Changes at the Interface of a Nanobody against Bacterial Ribosomal Protein bS20

The target is the small ribosomal subunit protein bS20 from bacteria.

Target sequence: MANTKTAKKQILVSRRNQERNVHFKTMLKTSIKKARTAMAGEDKEAAKAALDAAVKRIYKSATKRLIKKQNASRKVSRLMLAFNRQFGEKAEA

Starting nanobody, the binder, numbered sequentially along the chain: QVKLQESGGGLVQPGGSLRLSCASSVPIIFLLFVGWYRQAPGKQRELVAGIPSFGGSAYADSVKGRFTISRDDAKNTVFLQMNSLTTEDTAVYYCNAFRFEGDEVVYYWGQGTQVTVSS

Backbone model:
């Protein structure tokens, strides 16, 4: 018979990890949605702050292995394109 | 802290090709995203191509299929291959990158390189 104490510990660790993962995935989705919503508005500074926050969340999620690195990279590239399509930047004098 | 230096710009005829280089003073594996922007006179600066540290390049619709962004981590250099150039591609091209410094996203810009497409 397998060691039930080890099996119980693995179940508790797995449940704790699942709860944390759901929390982080929700925060990631919310952060990306906030950035895209802000990009549809007129306030460039607010949109830039939301973009930076989403970029941070995306890379943190990849570091925690909640999303694959290639997926994180694609999300960042698409957000960068969306922001610059809406707001572009003027060259400095 | 991070310095970016563009090169490879110049004068080229329509239909021609150019390859731009962006040399980084730090290993590009530590940059989260490297992008090529361009700005034509009287227009906003636009992102034309980007490549994150883990790959997965993306392109603006206006250059998709004609431009290719790539990286050489050993040379700390990101390239933009520009083919089938038209006069609409005339602009100053800027290299941009960002990384985390502490808890902040910090952006760095090169000084730009002129690309002129004219007969």
């Amino acid at each position: 018979m397998a060691n039930t104490k080890t099996a119980k510990k693995q179940i508790l660790v797995s449940r704790r990890n699942q709860e944390r993962n759901v929390h982080f995935k929700t925060m990631l989705k919310t952060s990306i949605k906030k950035a895209r919503t802000a990009m549809a508005g007129e306030d460039k500074e607010a949109a830039k702050a939301a973009l930076d926050a989403a970029v941070k969340r995306i890379y943190k999620s990849a570091t925690k292995r909640l999303i694959k690195k290639q997926n994180a990279s694609r999300k960042v590239s698409r957000l960068m394109l969306a922001f610059n399509r809406q707001f572009g930047e003027k060259a400095e004098a | 802290q991070v310095k970016l230096q563009e090169s490879g710009g110049g004068l080229v005829q329509p239909g021609g090709s150019l390859r731009l280089s962006c040399a980084s003073s730090v290993p590009i594996i530590f940059l989260l995203f490297v992008g090529w922007y361009r700005q034509a006179p009287g227009k906003q600066r636009e992102l034309v191509a980007g490549i994150p540290s883990f790959g997965g390049s993306a392109y603006a619709d206006s250059v998709k299929g004609r431009f290719t962004i790539s990286r050489d981590d050993a040379k700390n250099t990101v390239f933009l291959q520009m083919n089938s150039l038209t006069t609409e591609d005339t602009a100053v091209y800027y290299c941009n990158a960002f990384r985390f410094e502490g808890d902040e996203v910090v952006y760095y810009w090169g000084q730009g390189t002129q690309v002129t497409v004219s007969s």

Every structure and every outcome below is computed by a model; none is measured in an experiment.

1. With phenylalanine in place of Ala58, in CDR2, the association of this binder with the target is predicted to improve. Ala58 packs only on target Leu81, whereas Phe58 also reaches target Ser77 and Met80. The larger aromatic side chain probably suits this mostly apolar patch. The gain comes despite the loss of the hydrogen bond between the binder's Tyr37 and target Asn84. Phe58 is carried forward in the running best.

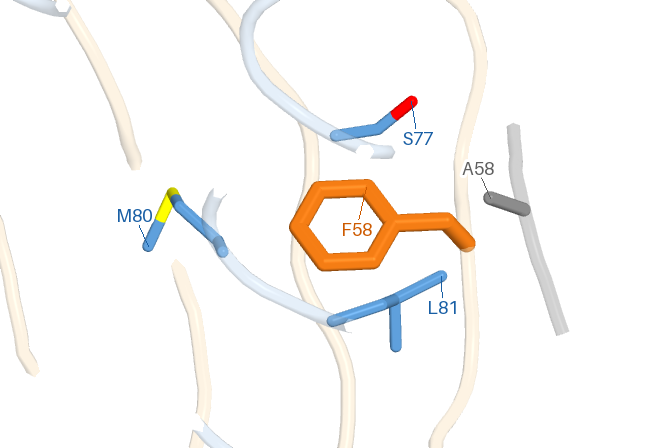
Close-up of phenylalanine in place of Ala58, with the old side chain in gray, the new one in orange, and target residues Ser77, Met80 and Leu81 in blue. These views use one predicted model apiece and draw its polar contacts as dashes; the text goes by what most predictions agree on, which may be fewer bonds.

2. Isoleucine in place of Leu32, in CDR1, together with alanine in place of Phe58, in CDR2, is predicted to disfavor binding to the target. Ile32 still packs on target Tyr59, but the hydrogen bond from the backbone of residue 32 to Tyr59 is gone. Ala58 makes only marginal contact with target Ser77 and Leu81, and the whole pose shifts. Lost side-chain size at position 58 may contribute, though the pair does not separate the two effects. The running best keeps Leu32 and Phe58.

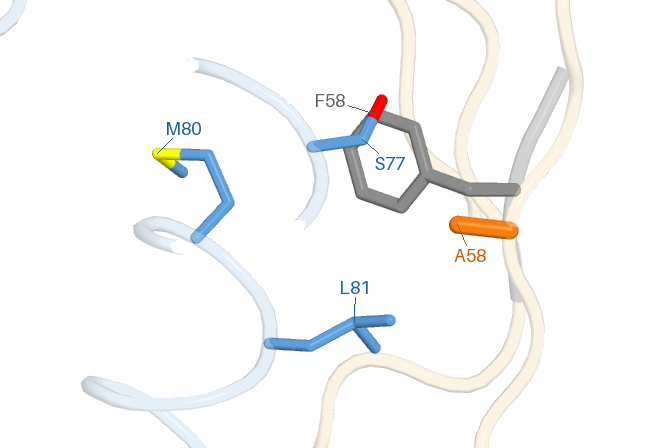
Close-up of alanine in place of Phe58, with target residues Ser77, Met80 and Leu81.

3. The predicted interaction between the target and the variant with tryptophan in place of Phe100, in CDR3, suffers badly. In the running best, Phe100 packs on target Lys56, Tyr59 and Lys60. For Trp100 the model finds no placement it can trust, so there are no new contacts to compare. Tryptophan's greater bulk may be hard to accommodate here, but that is only an inference. Phe100 stays.

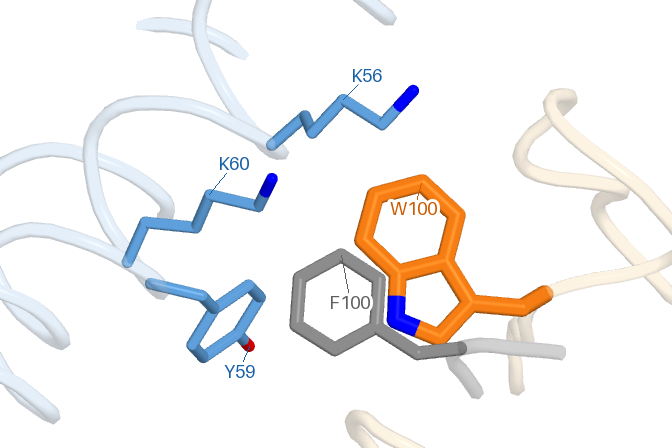
Close-up of tryptophan in place of Phe100, with target residues Lys56, Tyr59 and Lys60.

4. Within the binder, the paired change of isoleucine in place of Phe33, in CDR1, and glycine in place of Asp103, in CDR3, is predicted to increase its affinity for the target. Phe33 packs on target Met80, while Ile33 packs on target Val76, an apolar match. Gly103 gives up the salt bridges of Asp103 with target Lys56 and Lys60, but the neighboring Glu104 now forms one with Lys56. The backbone of Phe54 also gains a hydrogen bond to target Ser73. The pair is not separated, so neither change can claim the gain. Both are carried forward.

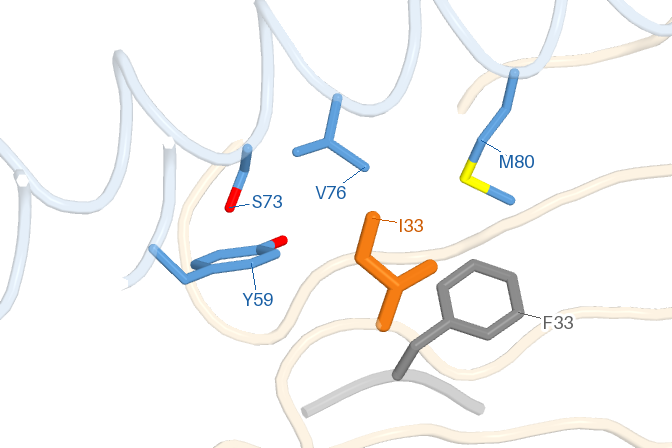
Close-up of isoleucine in place of Phe33, with target residues Tyr59, Ser73, Val76 and Met80.

5. Following the change to tryptophan in place of Phe98, in CDR3, this binder is predicted to bind the target more weakly. Phe98 packs on target Val55, Tyr59 and Met80; Trp98 keeps all three and adds Val76. Elsewhere, the binder's Leu47 loses its packing on target Leu81, while Ser62 gains a hydrogen bond to target Glu89. These contacts do not explain the decline. The running best retains Phe98.

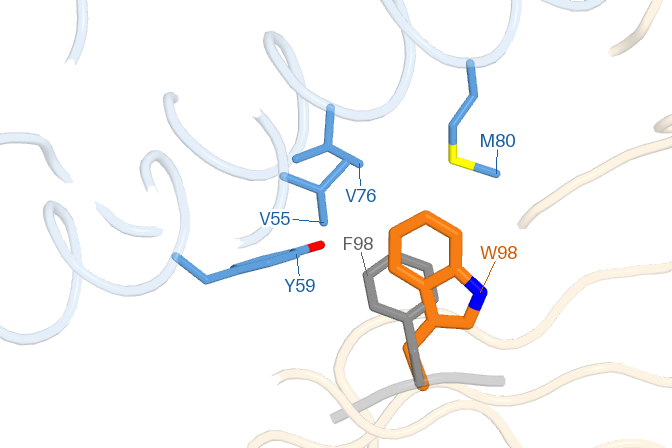
Close-up of tryptophan in place of Phe98, with target residues Val55, Tyr59, Val76 and Met80.

6. With asparagine in place of Phe98, the association of this binder with the target is predicted to deteriorate markedly. The packing of Phe98 on target Val55, Tyr59 and Met80 shrinks to a slight touch on Tyr59. A small polar side chain is probably a poor substitute for an aromatic one among these largely apolar neighbors. Phe98 remains in the running best.

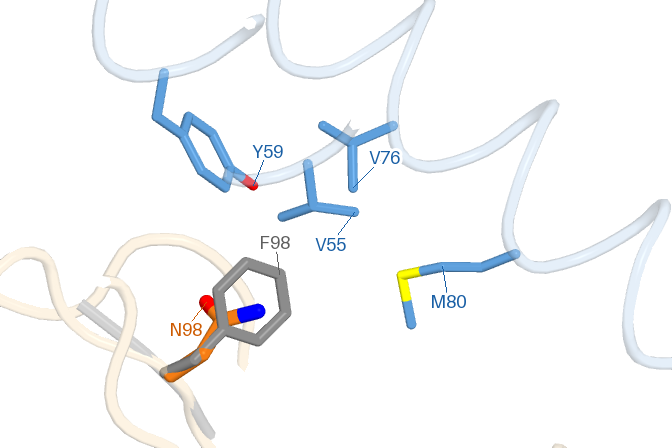
Close-up of asparagine in place of Phe98, with target residues Val55, Tyr59, Val76 and Met80.

7. Tryptophan in place of Phe54, within the CDR2 part of the binding region, is predicted to disfavor binding to the target. Phe54 packs on target Lys69 and Gln70, and its backbone hydrogen-bonds to target Ser73. Trp54 keeps Lys69 and adds Tyr59, Ala62 and Ala72, but loses Gln70 and the backbone bond. The binder's Asp61 also loses its salt bridge with target Arg85. The extra packing perhaps fails to repay these polar losses. Phe54 is retained.

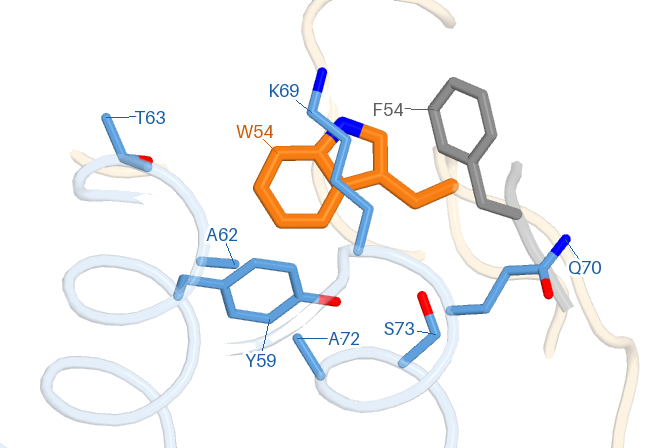
Close-up of tryptophan in place of Phe54, with target residues Tyr59, Ala62, Thr63, Lys69, Gln70, Ala72 and Ser73.

8. The predicted interaction between the target and the variant with aspartate in place of Phe58, in CDR2, and isoleucine in place of Phe98, in CDR3, suffers heavily. In the running best, Phe58 packs on target Ser77, Met80 and Leu81, and Phe98 on target Val55, Tyr59 and Met80. Neither replacement has a dependable modelled position. A negative charge at 58 probably fits its mostly apolar surroundings poorly, but the share of each change is unknown. The running best is unchanged.

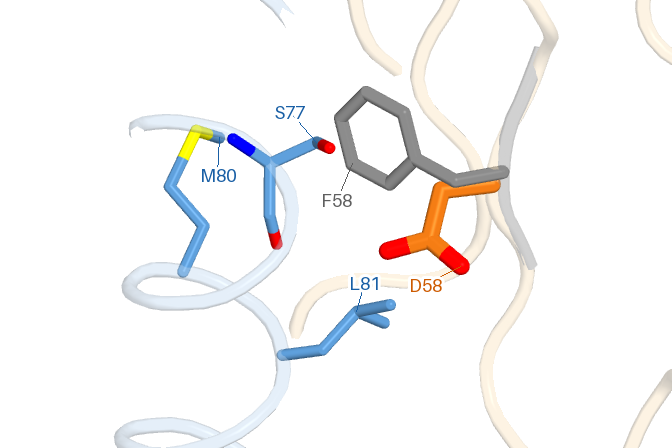
Close-up of aspartate in place of Phe58, laid onto the earlier design's pose, with target residues Ser77, Met80 and Leu81.

9. Within the binder, the change to leucine in place of Phe58 is predicted to decrease its affinity for the target by a wide margin. Leu58 stays hydrophobic, yet the model gives no trustworthy pose in which to examine it against target Ser77, Met80 and Leu81. The likeliest reading is that hydrophobic character alone is not enough here, and that the aromatic ring matters. Phe58 stays.

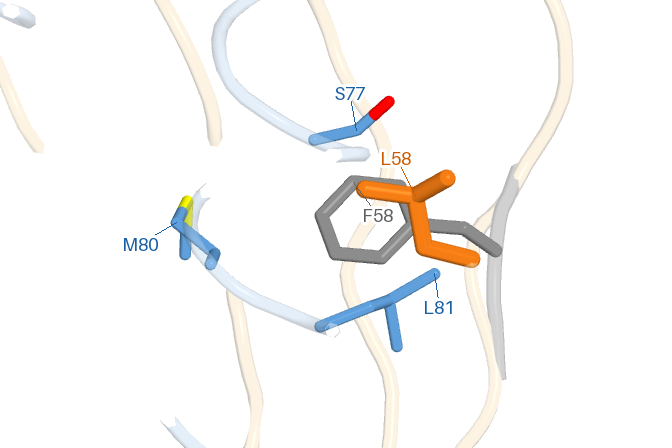
Close-up of leucine in place of Phe58, laid onto the earlier design's pose, with target residues Ser77, Met80 and Leu81.

10. Following the joint change to asparagine in place of Leu32, in CDR1, and tyrosine in place of Val105, in CDR3, this binder is predicted to bind the target much more weakly. Asn32 packs on target Tyr59, just as Leu32 does. Val105 packs on target Val55 and Lys56, but Tyr105 keeps only Lys56. Losing the apolar contact with Val55 may hurt, although the pair leaves the cause open. Neither change is kept.

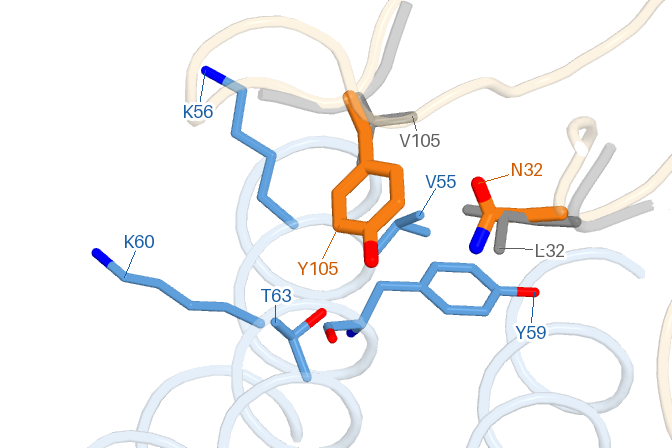
Close-up of tyrosine in place of Val105 and asparagine in place of Leu32, with target residues Val55, Lys56, Tyr59, Lys60 and Thr63.

11. With glutamine in place of Phe98 and asparagine in place of Tyr107, both in CDR3, the association of this binder with the target is predicted to deteriorate sharply. Gln98 only grazes target Val55 and Tyr59 and no longer meets Met80. Tyr107 both packs on and hydrogen-bonds to target Asp52, whereas Asn107 has no stable contact with the target. Two aromatic anchors are thus weakened at once, and their costs cannot be divided. Phe98 and Tyr107 stay.

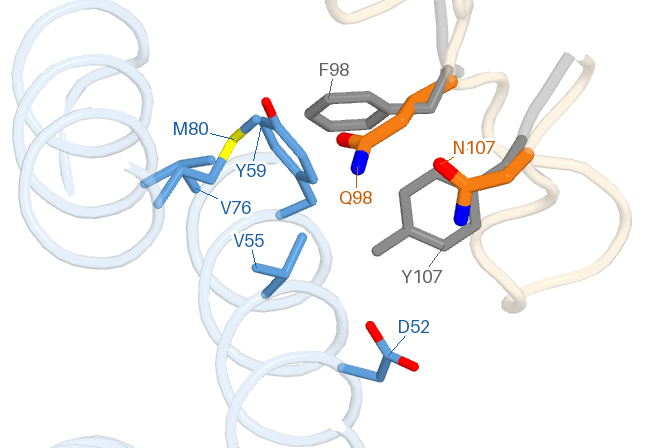
Close-up of glutamine in place of Phe98 and asparagine in place of Tyr107, with target residues Asp52, Val55, Tyr59, Val76 and Met80.

12. Asparagine in place of Leu32, in CDR1, together with tyrosine in place of Phe100, in CDR3, is predicted to favor binding to the target. Asn32 keeps the packing on target Tyr59. Tyr100 holds the contacts of Phe100 with target Tyr59, Lys60 and Thr63 and adds Lys56. Tyrosine keeps the aromatic ring while adding a polar group, which may suit a surface rich in lysine. The two changes are not separated, and both enter the running best.

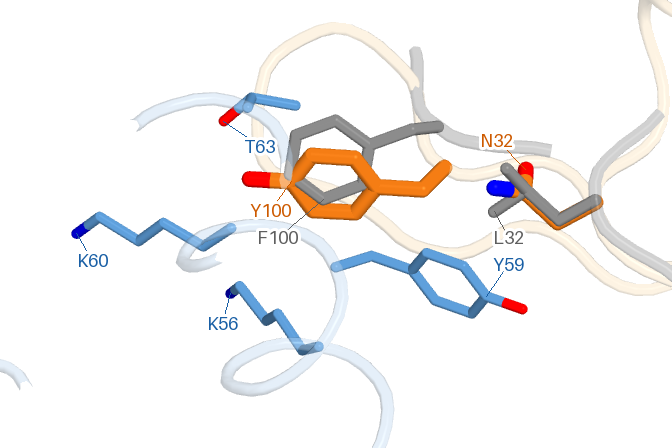
Close-up of tyrosine in place of Phe100 and asparagine in place of Leu32, with target residues Lys56, Tyr59, Lys60 and Thr63.

13. The predicted interaction between the target and the variant with glycine in place of Phe54, in CDR2, suffers. Phe54 packs on target Lys69 and hydrogen-bonds through its backbone to target Ser73. Gly54 makes only faint contact with target Gln70 and Ser73. With no side chain to pack, glycine probably gives up much of what this position offers. The running best holds on to Phe54.

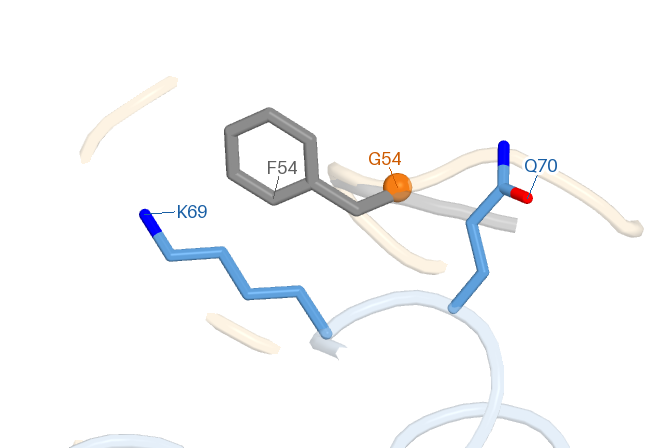
Close-up of glycine in place of Phe54, with target residues Lys69 and Gln70.

14. Within the binder, the change to tyrosine in place of Val105, in CDR3, is predicted to decrease its affinity for the target greatly. Val105 packs on target Lys56; Tyr105 packs on target Asp52 instead. The neighboring Glu104 loses its salt bridge with Lys56, and Phe58 loses its packing on target Met80. The larger side chain may disturb these contacts. Val105 stays.

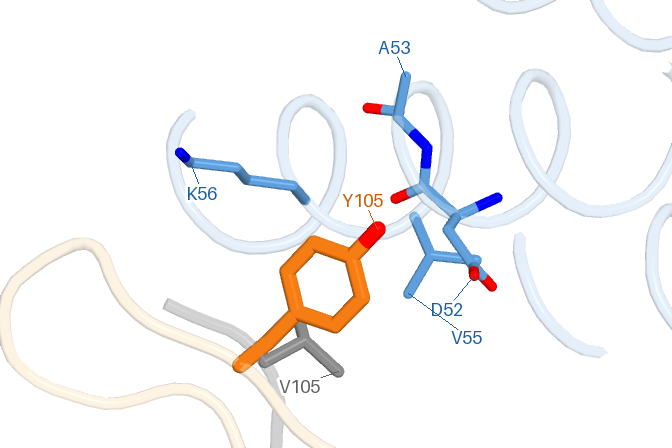
Close-up of tyrosine in place of Val105, with target residues Asp52, Ala53, Val55 and Lys56.

15. Following the changes to leucine in place of Ser53, in CDR2, and tyrosine in place of Val105, in CDR3, this binder is predicted to bind the target far more weakly. Residue 53 has no lasting target contact before or after. Tyr105 packs on target Asp52 and Lys56, and its side chain hydrogen-bonds to both the backbone and the side chain of Asp52. Glu104 again loses its salt bridge with Lys56, a plausible part of the cost. Neither change is carried forward.

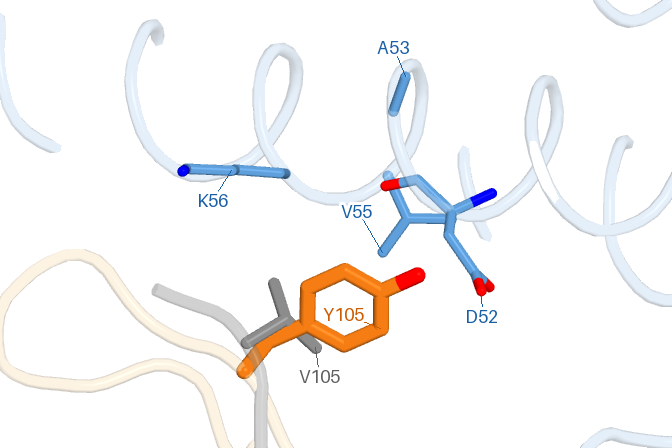
Close-up of tyrosine in place of Val105, with target residues Asp52, Ala53, Val55 and Lys56.

16. With asparagine in place of Tyr100, in CDR3, the association of this binder with the target is predicted to deteriorate severely. Tyr100 packs on target Lys56, Tyr59, Lys60 and Thr63, but Asn100 retains only Tyr59, and the pose shifts. Asparagine is polar but small and lacks a ring, so it probably cannot cover the same surface. Tyr100 remains.

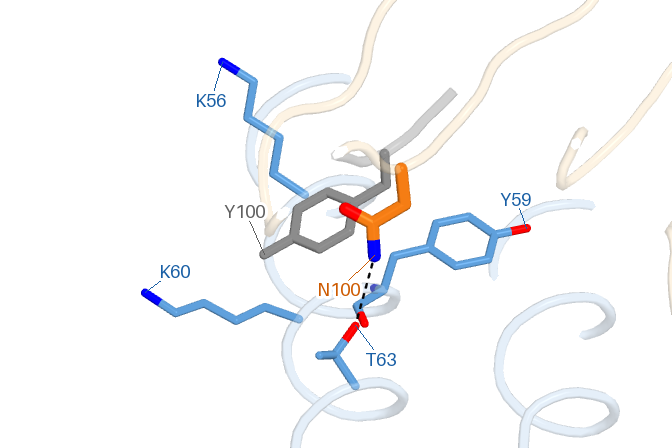
Close-up of asparagine in place of Tyr100, with target residues Lys56, Tyr59, Lys60 and Thr63.

17. Valine in place of Asn32, in CDR1, together with valine in place of the binder's own Tyr59, in CDR2, is predicted to disfavor binding to the target strongly. Val32 still packs on target Tyr59, and residue 59 of the binder makes only slight contact with target Leu81 in either form. The pose shifts, however, and two polar links disappear: the backbone bond from Phe54 to target Ser73 and the salt bridge from Asp61 to target Arg85. Their loss may matter, but the pair leaves its source unclear. The running best is unaltered.

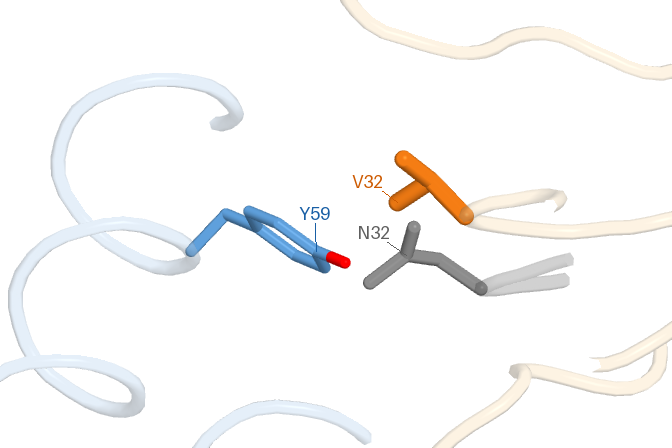
Close-up of valine in place of Asn32, with target residue Tyr59.

18. The predicted interaction between the target and the variant with glutamate in place of Gly55, in CDR2, and glycine in place of Tyr107, in CDR3, suffers greatly. Gly55 lies lightly against target Gln70, while Tyr107 packs on and hydrogen-bonds to target Asp52. Neither new residue is placed reliably by the model. Glycine has no side chain with which to replace the tyrosine's contacts, but the effect of Glu55 cannot be separated. Gly55 and Tyr107 stay.

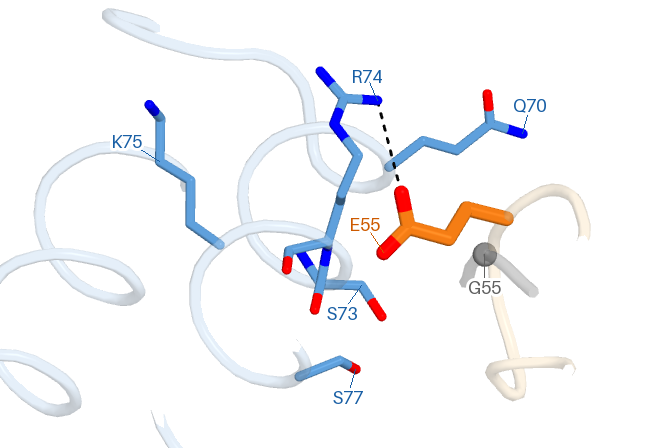
Close-up of glutamate in place of Gly55, with target residues Gln70, Ser73, Arg74, Lys75 and Ser77.

19. Within the binder, the joint change to serine in place of Phe54, in CDR2, and aspartate in place of Glu104, in CDR3, is predicted to decrease its affinity for the target substantially. Ser54 loses the packing on target Lys69 and the backbone bond to target Ser73, keeping only weak contact with Gln70 and Ser73. Asp104 carries the same charge as Glu104 but is shorter, and the salt bridge with target Lys56 is lost. Both losses may contribute. Neither change is adopted.

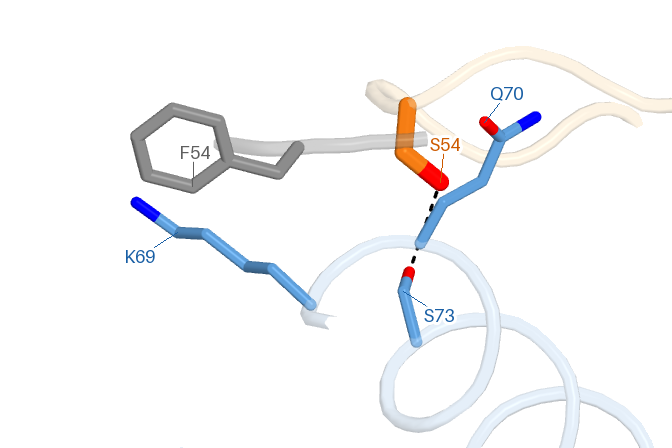
Close-up of serine in place of Phe54, with target residues Lys69, Gln70 and Ser73.

The overall best is therefore the variant from paragraph 12, which carries Asn32, Ile33, Phe58, Tyr100 and Gly103. It is predicted to bind far better than the starting nanobody, with a confidently modelled interface.

Final sequence: QVKLQESGGGLVQPGGSLRLSCASSVPIIFLNIVGWYRQAPGKQRELVAGIPSFGGSFYADSVKGRFTISRDDAKNTVFLQMNSLTTEDTAVYYCNAFRYEGGEVVYYWGQGTQVTVSS

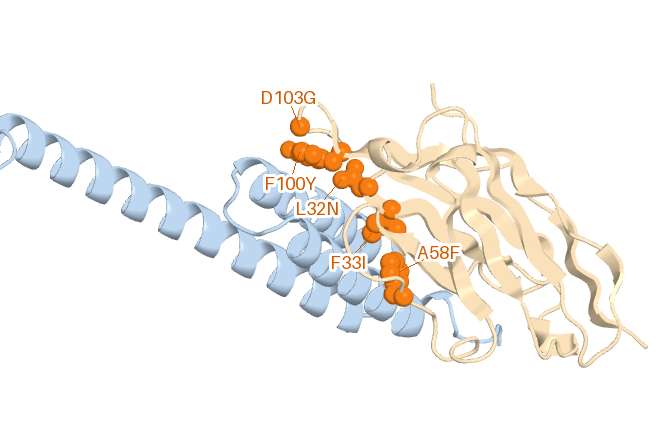
The whole final complex, with the target in pale blue, the binder in pale orange, and the side chains that differ from the start as orange spheres.

What this target wants from a binder

The predictions favor aromatic side chains at several binder positions. Phenylalanine at 58 covers target Ser77, Met80 and Leu81; leucine alone there is predicted to be much worse, and alanine and aspartate also fare badly, though each came with a second change. Phenylalanine at 98 sits among target Val55, Tyr59 and Val76, where asparagine is strongly disfavored and even tryptophan loses ground. Phenylalanine at 54 is best kept too, since tryptophan, glycine and serine all lose its backbone bond to target Ser73, the serine alongside another change.

At position 100, a ring of moderate size is favored against target Lys56, Tyr59, Lys60 and Thr63. Tyrosine appears in the best design, but its advantage over phenylalanine is not separated from that of Asn32. Tryptophan and asparagine are both strongly disfavored. Tyr107 is worth keeping for its contacts with target Asp52, although its replacements were tried only in pairs.

Near target Lys56, the predictions favor a small apolar valine at 105 and a glutamate at 104 for the salt bridge. Tyrosine at 105 fares much worse every time, even when it gains hydrogen bonds to target Asp52. The evidence for Glu104 itself is less direct, because its only replacement came with another change. Ile33 and Gly103 improve the prediction together, and their separate worth remains unknown.

What to avoid, then, is small or polar replacements at the aromatic anchors, a negative charge at 58, and added bulk at 54, 98, 100 or 105. New contacts alone are not a safe guide, since several variants gain them and are still predicted to bind more weakly.